# An antibody Fv against antitoxin HicB, substitution by substitution

The surface this antibody covers on the Rhodanobacteraceae antitoxin HicB centres on a loop that mixes hydrophobic and acidic side chains. The footprint extends onto a helix and a short turn between strands.

Target sequence: MSTHRCDRYTELGPYIAWLNKINDGEYTIVVQIADHLPECADLPFETEEQALLAADVFAHQLQQSVRGAAVGQAGL

Starting Fv: VH: EVQLVQSGAEVKKPGSSVKVSCKASGGFFLIYSTSWVRQAPGQGLEWMGVIDNFRGTTDYAQKFQGRVTITADESTSTAYMELSSLRSEDTAVYYCARSYMYSVGLVLFYWGQGTLVTVSS VL: NFMLTQPHSVSESPGKTVTISCTRSSGSIGSNSVQWYQQRPGSAPTTVIRRNNYRPSGVPDRFSGSIDSSSNSASLTISGLKTEDEADYYCQSYDSSLKTVVFGGGTKLTVL

Every structure and binding outcome here is computed, and none is measured. Residues are numbered sequentially along each chain. Each mutant is built from, and compared with, the best design so far, called the incumbent.

## The heavy chain along the target loop

Does heavy-chain Phe109 to Ile give the target a stronger partner than the starting design?

Prediction: No, a weaker one. Phe109 rests against target Leu43 and Pro44, and the mutant cannot be placed on the target with confidence. A smaller, branched side chain may cover that pair less well than a flat ring.

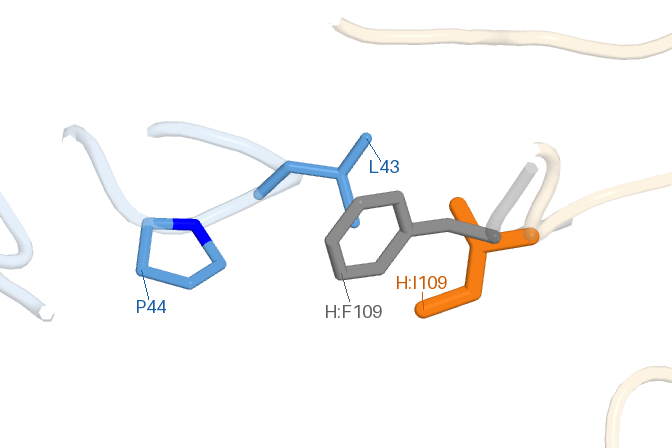
Heavy-chain Phe109 to Ile, with the old side chain in gray, the new one in orange, and target Leu43 and Pro44 in blue. Throughout, dashed lines are the polar contacts of just the one model drawn; the discussion ignores those that don't recur across predictions.

Do heavy-chain Tyr32 to Leu and Ser103 to Asn reduce affinity?

Prediction: Yes, they reduce it. Tyr32 hydrogen-bonds to the backbone of target Leu43, and Ser103 bonds to target Glu46. The mutant's pose is uncertain, but leucine has no hydroxyl to offer, and asparagine may reach too far.

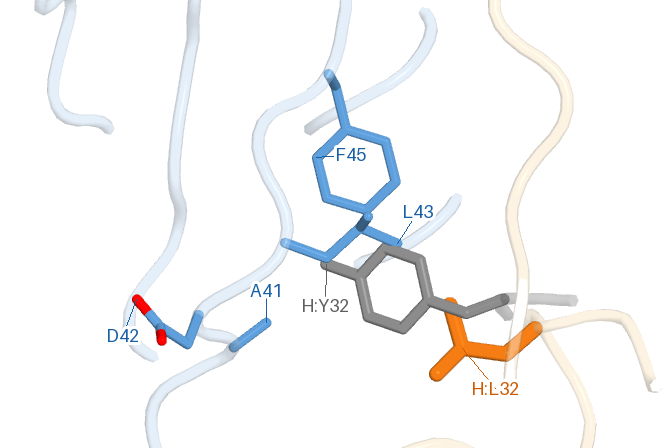
Heavy-chain Tyr32 to Leu beside target Ala41, Asp42, Leu43 and Phe45.

Does the Fv stick better with heavy-chain Tyr100 to Leu and Ser103 to Thr, plus light-chain Arg50 to Tyr?

Prediction: No, binding gets worse. The original residues contact target Phe45, Glu46 and Glu26, respectively. Tyrosine cannot replace arginine's salt bridge, though with three changes and no reliable pose, the cause stays open.

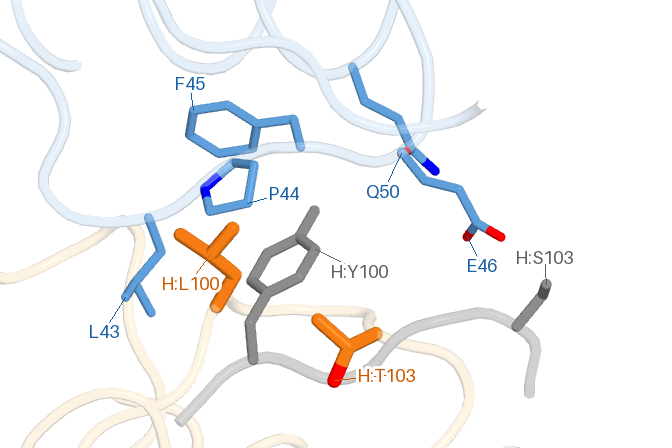
Heavy-chain Tyr100 to Leu and Ser103 to Thr, overlaid on the incumbent's pose near target Phe45 and Glu46.

Weaker or stronger: the Fv with heavy-chain Ser99 to Phe and Tyr102 to Trp?

Prediction: Weaker, so the starting design remains the incumbent. Ser99 only grazes target Leu43, while Tyr102 hydrogen-bonds to the backbone of target Pro44. Larger side chains could crowd the loop or disrupt that bond, but no dependable model shows it.

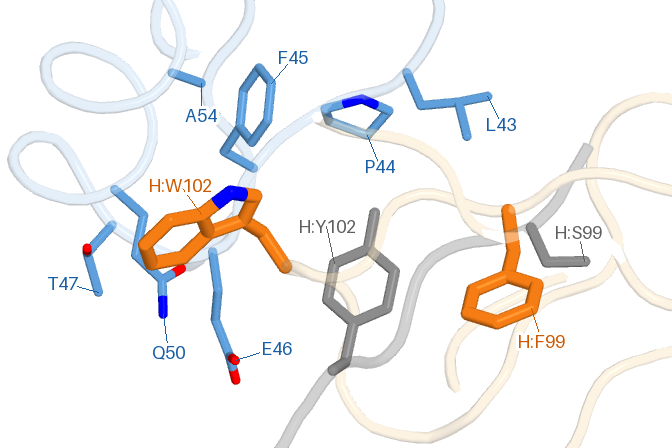
Heavy-chain Ser99 to Phe and Tyr102 to Trp, overlaid on the incumbent's pose along target Leu43 through Thr47.

## CDR-H1 and CDR-H3

Does heavy-chain Phe28 to Pro make a stronger partner for the target?

Prediction: Yes, a stronger one, which becomes the incumbent. Proline keeps the contacts with target Ala41 and Phe58 but gives up Ile29 and Cys40. Heavy-chain Leu30 now meets target Val57, and heavy-chain Tyr32 gains a hydrogen bond to the target Asp42 backbone as heavy-chain Tyr110 loses one. A compact, rigid residue may help CDR-H1 settle.

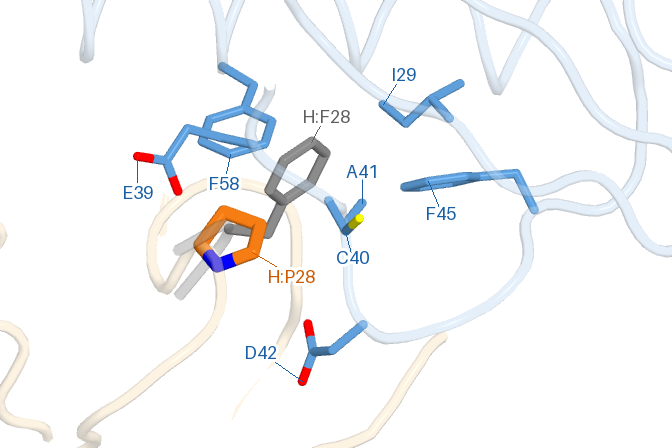
Heavy-chain Phe28 to Pro among target Ile29, Cys40, Ala41 and Phe58.

Is affinity lowered by heavy-chain Met101 to Ser and Phe109 to Tyr?

Prediction: Yes, sharply. Met101 has no consistent target contact, whereas Phe109 lies on target Leu43 and Pro44. An added hydroxyl may be unwelcome there, although the pose is unresolved and neither substitution is tested alone.

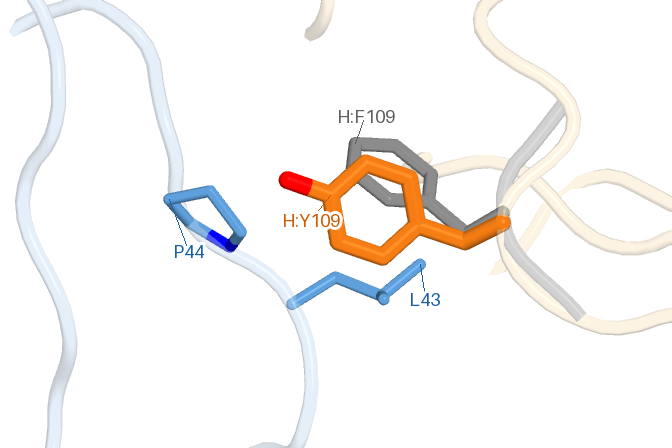
Heavy-chain Phe109 to Tyr, overlaid on the incumbent's pose beside target Leu43 and Pro44.

Do heavy-chain Tyr100 to Leu, Val104 to Thr and Tyr110 to Asn make the Fv stick better?

Prediction: Yes, binding improves greatly, and all three carry forward. Leu100 keeps the contact with target Phe45 and adds Leu43, a plausible hydrophobic match. Position 104 makes no lasting contact either way, and Asn110 only brushes target Leu43, where tyrosine leaned on both Asp42 and Leu43.

Elsewhere, light-chain Arg51 gains a hydrogen bond to the target Asp24 backbone, and heavy-chain Val2 leaves target Asp42. No substitution earns sole credit, especially as Leu100 also appears in an earlier losing mutant.

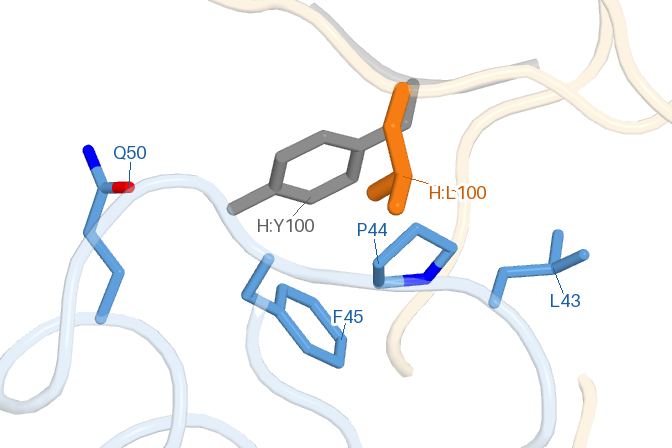
Heavy-chain Tyr100 to Leu near target Leu43, Pro44, Phe45 and Gln50.

Is the Fv with heavy-chain Pro28 to Val and Asn110 to Val weaker or stronger?

Prediction: Stronger, and it takes over as incumbent. Val28 touches target Ala41 and Phe58 as proline did, while Val110 gives target Leu43 a nonpolar neighbour. Heavy-chain Tyr102 picks up target Phe45, though heavy-chain Leu100 loses target Leu43. Target Asp42 also loses its backbone bond to heavy-chain Tyr32 and its salt bridge to heavy-chain Arg98, suggesting that hydrophobic fit can outweigh these polar links.

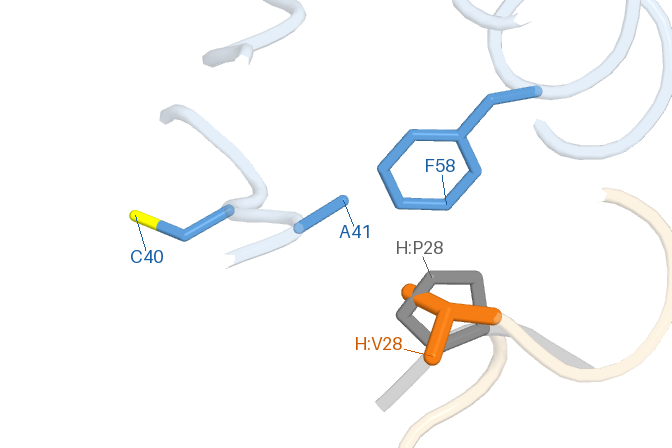
Heavy-chain Pro28 to Val beside target Cys40, Ala41 and Phe58.

## Where the target loop meets the helix

Would heavy-chain Gly27 to Phe, Tyr32 to Phe and Phe54 to Trp give the target a stronger partner?

Prediction: No, a far weaker one, and the pose shifts. Phe32 loses tyrosine's hydrogen bond to target Leu43 and only skims Ala41 and Asp42. Neither Phe27 nor Trp54 finds a steady contact, whereas Gly27 grazed the helix and Phe54 met target Val57. The salt bridge to target Asp42 returns without rescuing the design.

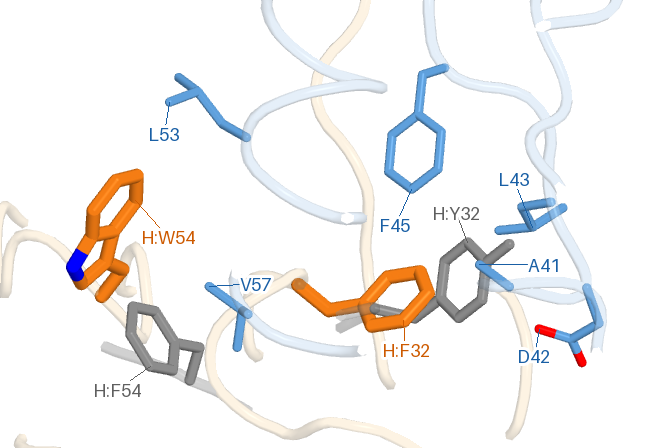
Heavy-chain Tyr32 to Phe and Phe54 to Trp with target Ala41, Leu43, Phe45 and Val57.

Does heavy-chain Ile31 to Gly reduce affinity?

Prediction: Yes, by a large margin. Ile31 spans target Phe45 in the loop and Ala54, Val57 and Phe58 in the helix. Glycine removes that hydrophobic bridge and may also loosen CDR-H1, which could explain why no convincing pose emerges.

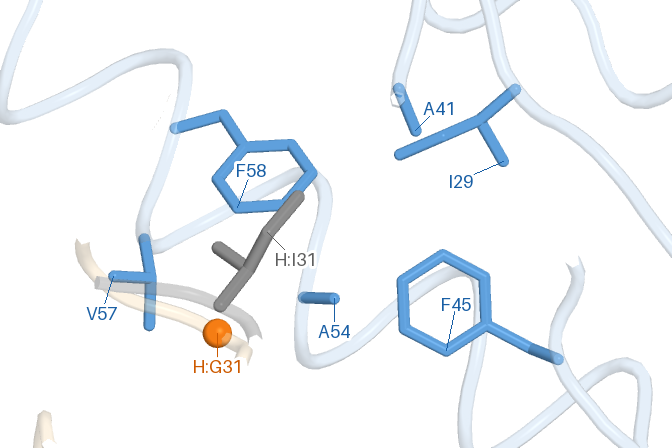
Heavy-chain Ile31 to Gly facing target Phe45, Ala54, Val57 and Phe58.

## The heavy-chain core and the light-chain edge

Is binding improved by heavy-chain Val28 to Pro and Phe109 to Tyr, together with light-chain Arg50 to Tyr?

Prediction: No, it becomes much worse. Val28 contacts target Ala41 and Phe58, Phe109 covers target Leu43 and Pro44, and Arg50 pairs with target Glu26. The mutant has no trustworthy pose. Proline served in earlier incumbents, so suspicion falls on the tyrosines, each already seen in a losing combination.

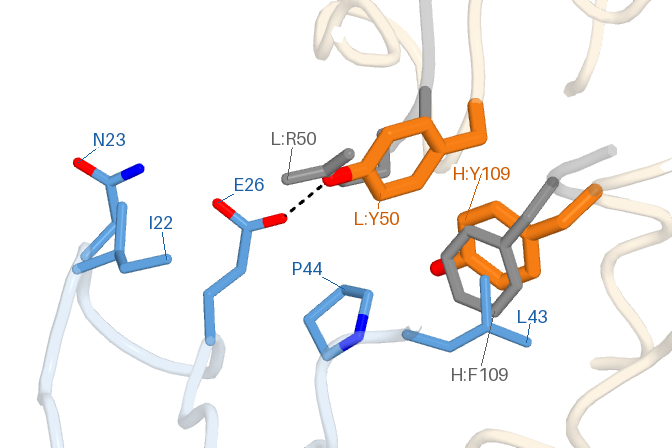
Light-chain Arg50 to Tyr and heavy-chain Phe109 to Tyr near target Glu26, Leu43 and Pro44.

Weaker or stronger: heavy-chain Tyr32 to Phe and Leu100 to Phe, with light-chain Tyr54 to His?

Prediction: Much weaker. The changes remove the hydroxyl that bonds to target Leu43, add bulk beside target Phe45 and shrink the ring against target Asn23. Any could contribute, and the modelled complex is too uncertain to say which.

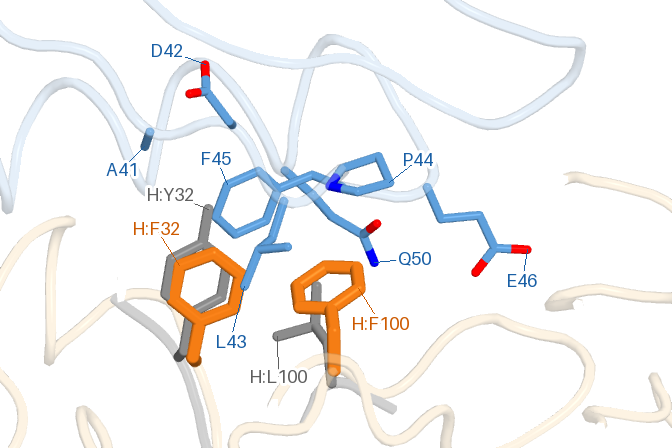
Heavy-chain Tyr32 to Phe and Leu100 to Phe, overlaid on the incumbent's pose along target Ala41 through Glu46.

Does heavy-chain Tyr32 to Val, on its own, yield a stronger partner than the incumbent?

Prediction: No, a far weaker one. Valine still touches target Leu43 and Phe45 but loses Ala41 and the hydrogen bond to the Leu43 backbone. Heavy-chain Val28 also loses target Ala41, and heavy-chain Ile31 loses target Val57 and Phe58, so tyrosine may help position its neighbours. Regaining the salt bridge to target Asp42 again fails to compensate.

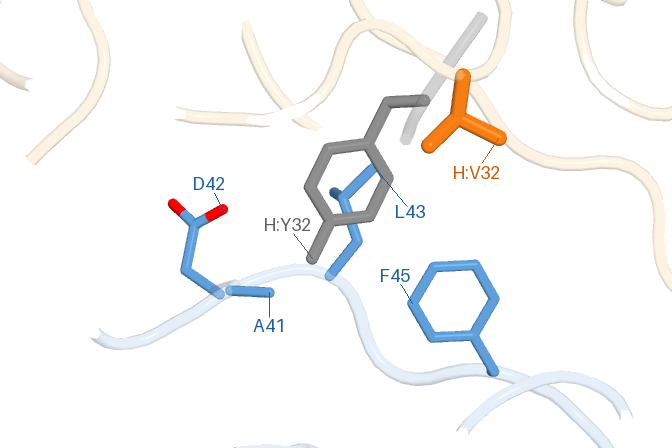
Heavy-chain Tyr32 to Val beside target Ala41, Asp42, Leu43 and Phe45.

Does heavy-chain Tyr32 to Met cost the Fv affinity?

Prediction: Yes, a great deal. Although longer than valine, methionine likewise keeps target Leu43 and Phe45 while missing Ala41 and the hydrogen bond. Heavy-chain Ile31, Phe54 and Tyr102 lose target Phe58, Val57 and Phe45, respectively. Hydrophobicity alone seems insufficient at this position.

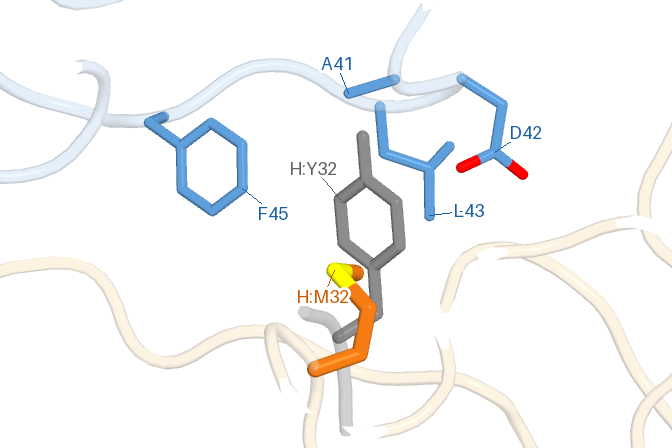
Heavy-chain Tyr32 to Met beside target Ala41, Asp42, Leu43 and Phe45.

Does the Fv hold on better with heavy-chain Val28 to Trp and Tyr102 to Arg, plus light-chain Tyr54 to Ser?

Prediction: No, binding is far worse. Tryptophan may crowd valine's spot against target Ala41 and Phe58, while the other changes remove rings that meet target Pro44 through Glu46, and Asn23. Without a credible pose, these remain possibilities.

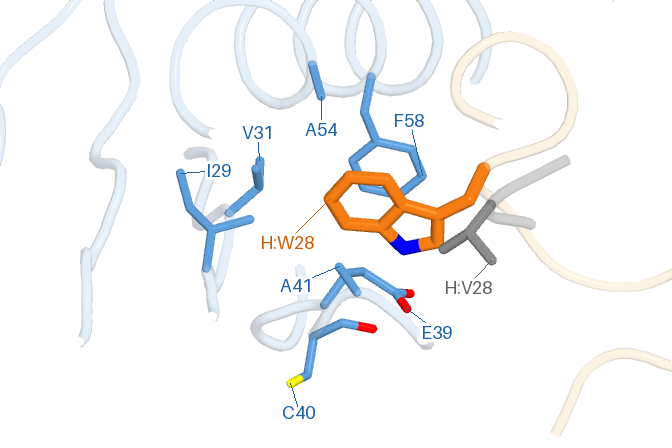
Heavy-chain Val28 to Trp among target Ile29, Cys40, Ala41 and Phe58.

## What HicB wants from a binder

The best design overall carries heavy-chain Phe28 to Val, Tyr100 to Leu, Val104 to Thr and Tyr110 to Val, with the light chain unchanged. It is predicted to bind far better than the start, through a confidently modelled interface.

Final Fv: VH: EVQLVQSGAEVKKPGSSVKVSCKASGGVFLIYSTSWVRQAPGQGLEWMGVIDNFRGTTDYAQKFQGRVTITADESTSTAYMELSSLRSEDTAVYYCARSLMYSTGLVLFVWGQGTLVTVSS VL: NFMLTQPHSVSESPGKTVTISCTRSSGSIGSNSVQWYQQRPGSAPTTVIRRNNYRPSGVPDRFSGSIDSSSNSASLTISGLKTEDEADYYCQSYDSSLKTVVFGGGTKLTVL

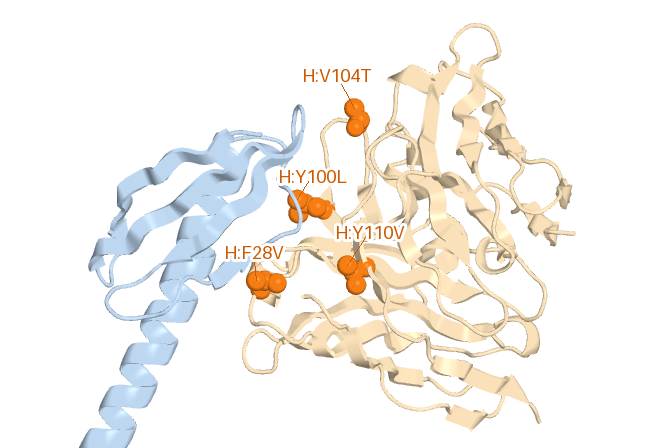
The whole final complex, with the target in pale blue, the Fv in pale orange and side chains that differ from the start as orange spheres.

The predictions most clearly favor three heavy-chain residues, each tested by single substitution. Ile31 supplies a hydrophobic bridge between the target's loop and helix. Tyr32 combines a ring with a hydroxyl that reaches the target Leu43 backbone. Phe109 lays a nonpolar ring over target Leu43 and Pro44.

They also favor a compact side chain at heavy-chain position 28 and aliphatic ones at 100 and 110, although the latter evidence comes from combined changes. Around this core, the favored design keeps hydrogen bonds from heavy-chain Tyr102 and Ser103 to target Pro44 and Glu46, the positive charges of light-chain Arg50 and Arg51 beside target Glu26, and light-chain Tyr54 against target Asn23.

In the heavy chain, the predictions argue against stripping the side chain from Ile31, trading Tyr32 for a purely hydrophobic residue, or removing the ring of Phe109. More tentatively, they disfavor a bulky ring at position 28, a hydroxyl at 109, and sacrificing close packing for a salt bridge to target Asp42.